A nanobody against an Hsp20/alpha crystallin family protein

The starting design was a nanobody set against the strands and a neighbouring loop of an Hsp20/alpha crystallin family protein from a Lentisphaerota bacterium. All structures and binding effects described here were computed, and none was measured.

Target: MRFIMTDSANKITSNQSAIENIEIMPPVDILEDNEAFTMHFEVPGSNASSVKLEVENGILSLECASTLRRGKRPVLFKRIFRLSRAVDVNKITAKSADGVLTLVLPKAEHVKPIKIAVS

Starting nanobody: QVQLQESGGGLVQPGGSLRLSCAASGSISNLESIGWYRQDPGKGRELVALIFSDGILLYAGSVKGRFTISRDNAKNTVYLEMSSLKPEDTAVYYCNASVRIGRYRLQSFWGQGTQVTVSS

Residues are numbered sequentially along each chain, without an antibody numbering scheme. The binder's CDR3 ran alongside a target strand, with Y104 and L106 making backbone hydrogen bonds to target I30 and V28, and R105 reaching target D29 and E42. From CDR2, F52, D54 and I56 gathered around target R82. Binder Y37, N96, S108 and W110 surrounded the target's loop residue M25, while framework K43 and R45 added hydrogen bonds involving the backbone. Each trial edited the running best, initially this design.

1. The edit L106N replaced a CDR3 leucine that paired with the backbone of target V28 and packed against V28, I30 and F81. The predicted effect was strongly negative, and the edit was dropped. No reliable pose emerged. Asparagine can make the same backbone bond, so the likely fault was a polar amide placed among hydrophobic side chains.

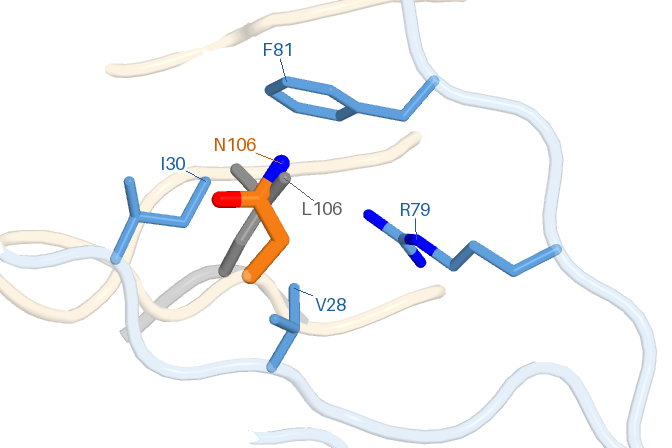
L106N laid onto the earlier pose near target V28, I30, R79 and F81, with the old side chain gray, the new one orange and target residues blue. These views use one predicted model apiece and draw its polar contacts as dashes; only those that persist from model to model count as bonds in the text.

2. Binder S108, in CDR3, rested against target M25 before the edit S108A. The predicted effect was positive, and this variant became the running best. Alanine kept the M25 contact as the pose shifted. A small side chain without a hydroxyl probably suited the nonpolar methionine better.

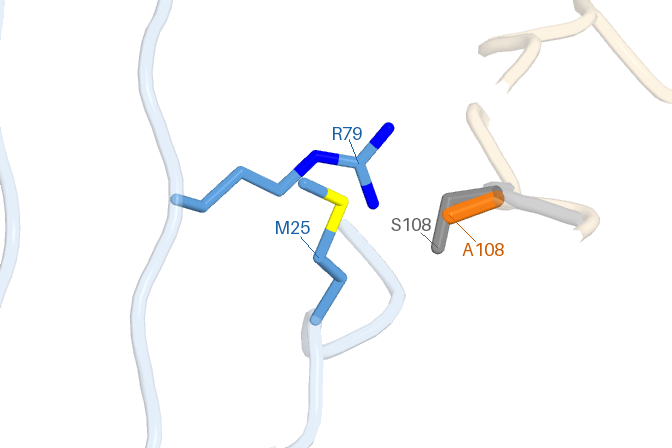
S108A beside target M25 and R79.

3. R105V exchanged the CDR3 arginine that lay against target P27 and formed salt bridges with D29 and E42. Its predicted effect was strongly negative, so arginine stayed. The variant could not be placed with confidence. Valine is short and uncharged, and presumably left both acidic residues without their partner.

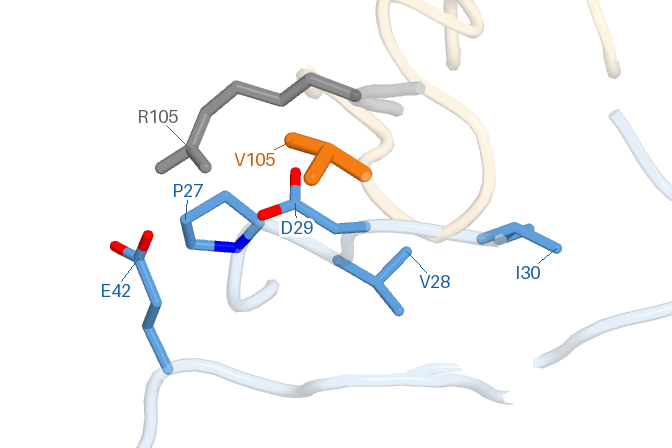
R105V laid onto the earlier pose near target P27, D29 and E42.

4. In CDR3, S98G removed a serine that hydrogen-bonded to target R79. The predicted effect was negative, and the running best stood. Glycine held no steady contact with the target, although binder L58 gained contact with target I59, and binder Y104 with target D29. Those gains apparently did not repay the lost hydrogen bond, and glycine may also have loosened the loop.

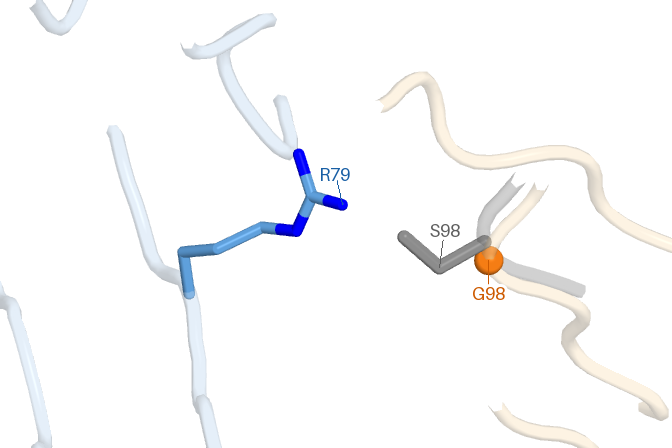
S98G beside target R79.

5. Q107L altered a CDR3 glutamine that only grazed target R79. Here the predicted effect was positive, and the edit joined S108A in the running best. Leucine settled against target P27. The pose shifted, with binder R105 giving up P27 and binder L106 losing its packing against V28. The proline ring offers a nonpolar surface, which leucine probably covered more usefully than the old arrangement had.

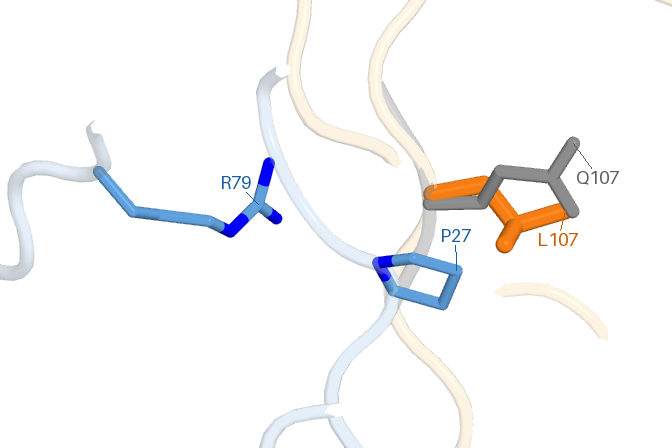
Q107L beside target P27 and R79.

6. A108W put tryptophan in place of the binder alanine touching target M25. The edit had a large negative predicted effect and was discarded. No dependable pose was found. With binder Y37, N96 and W110 already around the methionine, there was probably no room for a double ring.

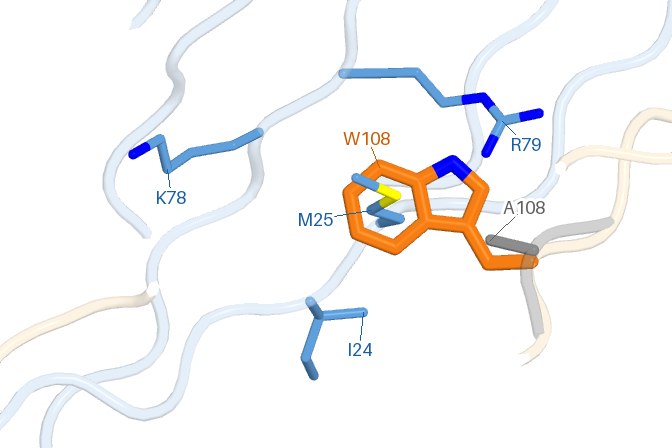
A108W laid onto the earlier pose near target I24, M25, K78 and R79.

7. The CDR2 aspartate changed by D54S had lain against target R82 and formed a salt bridge with it. The predicted effect was sharply negative, and aspartate was retained. The model gave no settled placement. Serine can accept a hydrogen bond but carries no charge, which suggests that the charge pairing mattered here.

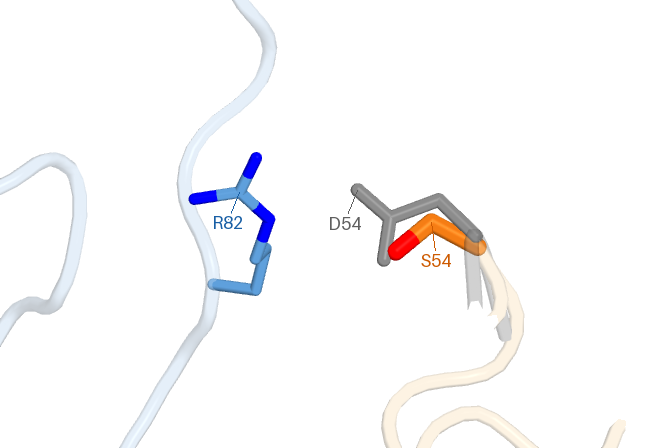
D54S laid onto the earlier pose near target R82.

8. F52L replaced the CDR2 phenylalanine that packed against target I59 and R82. A strongly negative predicted effect left the running best unchanged. The nanobody took a different pose, in which the leucine touched target I24. Hydrophobic character alone was apparently insufficient, and the flat ring may have been needed to span the isoleucine and the arginine.

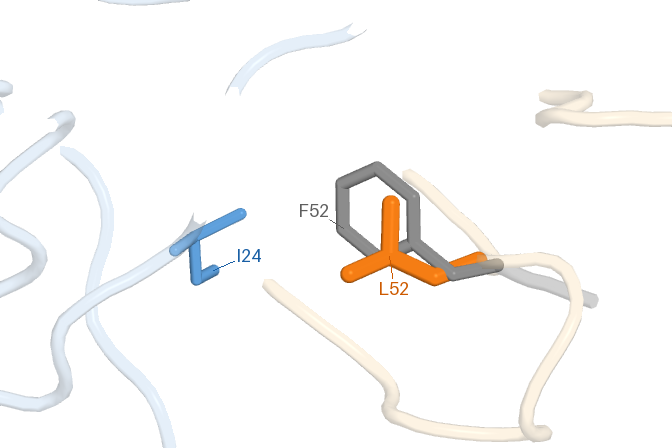
F52L near target I24, with the old binder laid onto the new pose.

9. Before L106Y, the binder's leucine still paired with the backbone of target V28 and packed against I30 and F81. The predicted effect was positive, and tyrosine was carried forward alongside S108A and Q107L. It kept those contacts and added a backbone hydrogen bond with target R79. Elsewhere, binder E32 in CDR1 bonded to the backbone of target R82, binder L58 met target I59, and binder Y104 met target D29. The larger ring probably filled the hydrophobic patch better and helped seat the other loops.

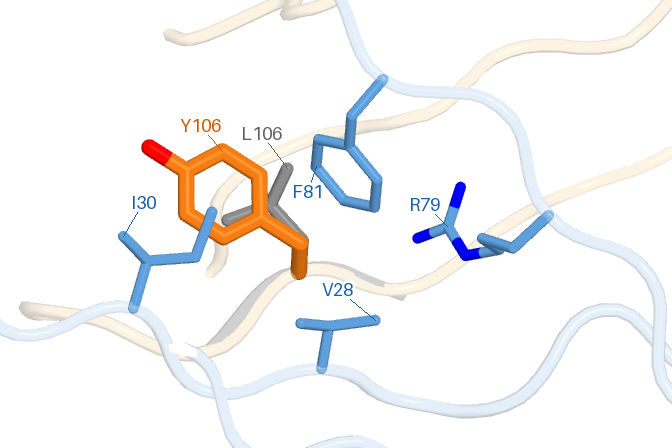
L106Y beside target V28, I30, R79 and F81.

10. F52E placed glutamate where the binder's phenylalanine now touched target I59, I80 and R82. For this edit the predicted effect was strongly negative, and it was not kept. No trustworthy pose resulted. Although glutamate could in principle pair with R82, it likely sacrificed the ring's packing and brought a charge against two isoleucines.

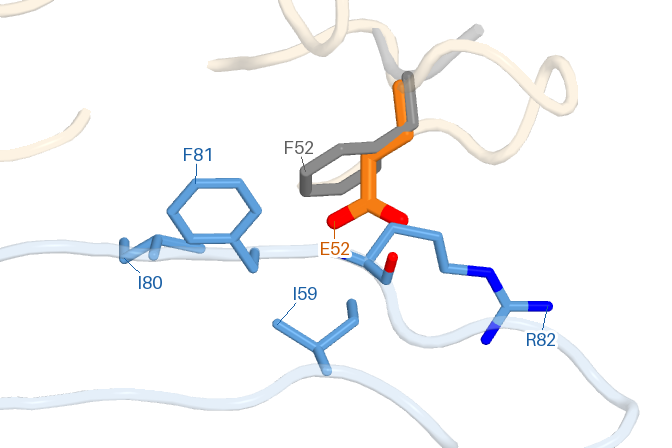
F52E laid onto the earlier pose near target I59, I80, F81 and R82.

11. Y106F took the hydroxyl off the binder tyrosine that packed against target I30 and F81 and made backbone hydrogen bonds with V28 and R79. The predicted effect was essentially neutral, so tyrosine remained in the running best. Phenylalanine preserved all these contacts despite a shift in pose. This pointed to the ring as the useful feature, since even the bond to R79 survived without the hydroxyl.

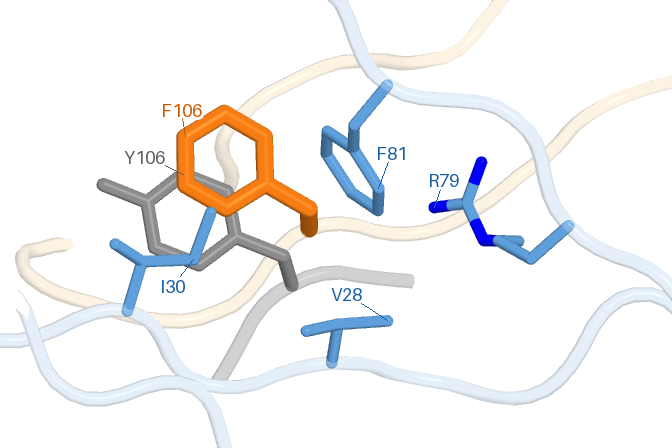
Y106F beside target V28, I30, R79 and F81.

12. R105I substituted isoleucine for the binder arginine bridging target D29 and E42. The predicted effect was heavily negative, and the edit was set aside. In a shifted pose, isoleucine only brushed target V28 and D29, and binder Y104 lost its packing against D29. As with valine, a branched hydrocarbon seemed unable to stand in for a long, positively charged side chain.

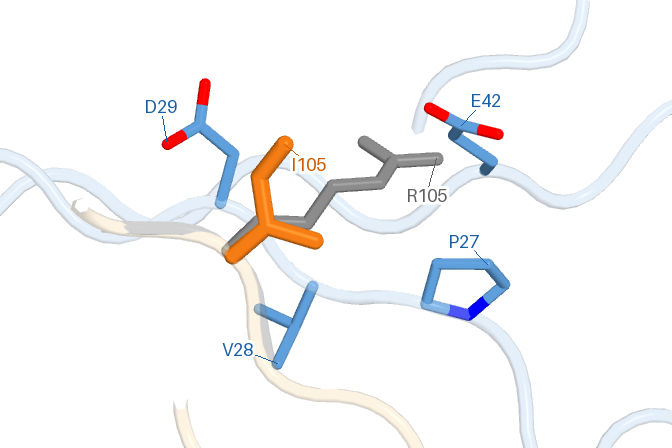
R105I beside target P27, V28, D29 and E42.

13. With D54Y, tyrosine replaced the binder aspartate paired with target R82. This had a large negative predicted effect, and the running best was unchanged. The complex had no well-defined pose. Aromatic rings can stack on arginine, but the similar results for small serine and bulky tyrosine suggested a common cause in the missing negative charge.

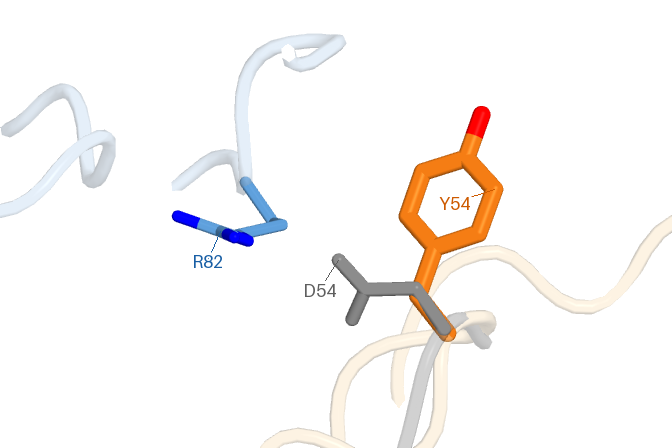
D54Y laid onto the earlier pose near target R82.

14. A108D introduced aspartate at the binder alanine resting on target M25. The predicted effect was strongly negative, so alanine was kept. Aspartate still touched M25 and formed a salt bridge with target R79, while binder Y106 gained packing against target V28. However, Y106 lost its hydrogen bond to R79, and binder E32 lost its bond to target R82. The new salt bridge probably could not offset those losses and the cost of burying a charge beside methionine.

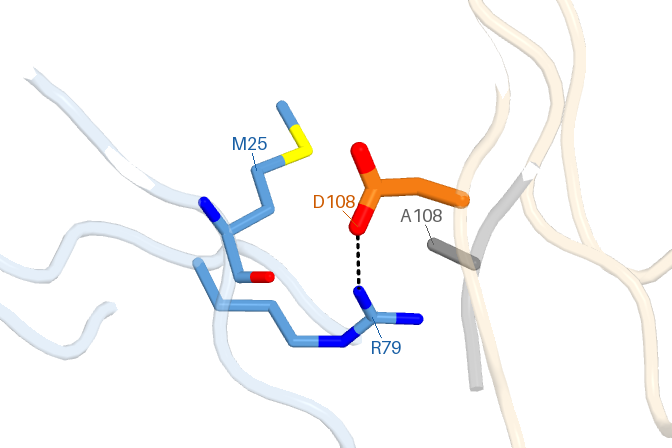
A108D beside target M25 and R79.

15. I56T changed a CDR2 isoleucine that leaned on target R82. The predicted effect was close to nil, and the running best kept isoleucine. Threonine maintained the packing and added a hydrogen bond to R82, while binder F52 gained contact with target F81. The extra contacts did not explain the unchanged result, though the polar bond may simply have balanced some lost nonpolar surface.

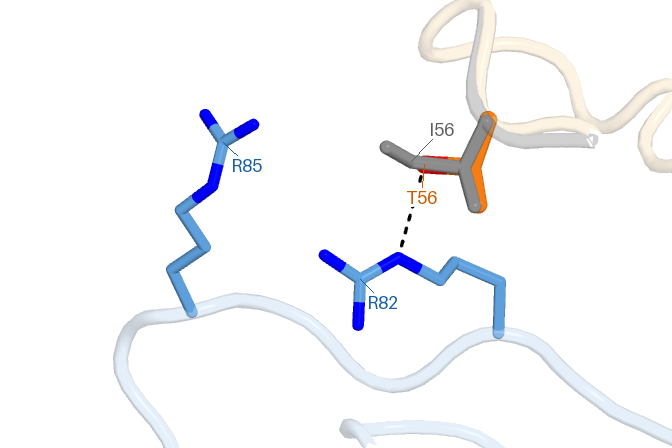
I56T beside target R82 and R85.

16. F52S put serine in place of the binder ring lying against target I59, I80 and R82. The predicted effect proved strongly negative, and phenylalanine stayed. No convincing pose was obtained. Serine presumably left the patch uncovered, and together with leucine and glutamate it suggested that this site depended on a broad aromatic surface.

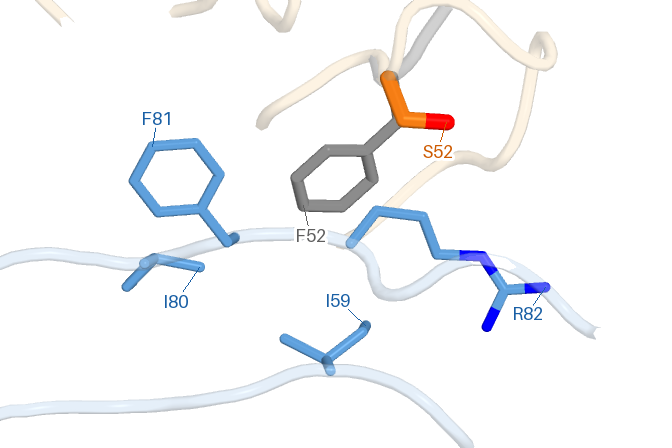
F52S laid onto the earlier pose near target I59, I80, F81 and R82.

The best design overall came from trial 9 and carried L106Y+Q107L+S108A. Its predicted binding was far better than that of the starting design, and its interface was modelled with confidence.

Final nanobody: QVQLQESGGGLVQPGGSLRLSCAASGSISNLESIGWYRQDPGKGRELVALIFSDGILLYAGSVKGRFTISRDNAKNTVYLEMSSLKPEDTAVYYCNASVRIGRYRYLAFWGQGTQVTVSS

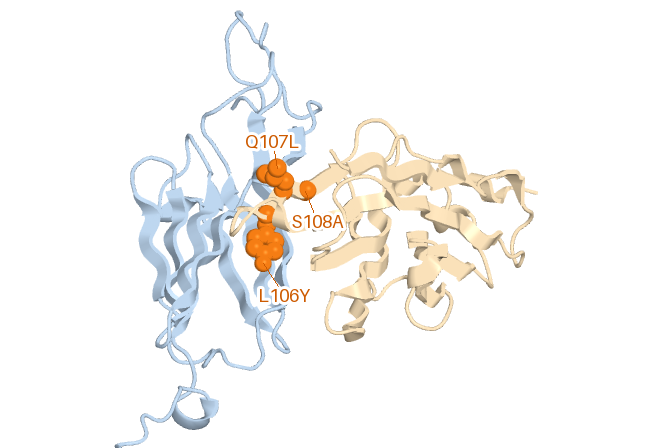
The whole final complex, with the target pale blue, the binder pale orange and the side chains that differ from the start as orange spheres.

For this target, the predictions favored a CDR3 that paired its backbone with target V28 and I30 and gave each neighbouring surface a matching side chain. Binder position 106 did best with an aromatic ring, tyrosine or phenylalanine, against target I30 and F81. Position 107 favored leucine over glutamine beside target P27, and position 108 favored small, nonpolar alanine against target M25. The predictions also favored keeping binder R105 for target D29 and E42, and binder S98 for target R79. In CDR2 they called for phenylalanine at 52, against target I59, I80 and R82, and aspartate at 54 to pair with R82, while position 56 accepted isoleucine or threonine.

The predictions argued against removing the charge at binder 54 or 105, giving up the ring at 52, using glycine at 98, placing a polar amide at 106, or bringing bulk or negative charge to 108. An added hydrogen bond or salt bridge did not by itself improve predicted binding. The gains came from better-matched nonpolar contacts along CDR3, with the existing charge pairs left intact.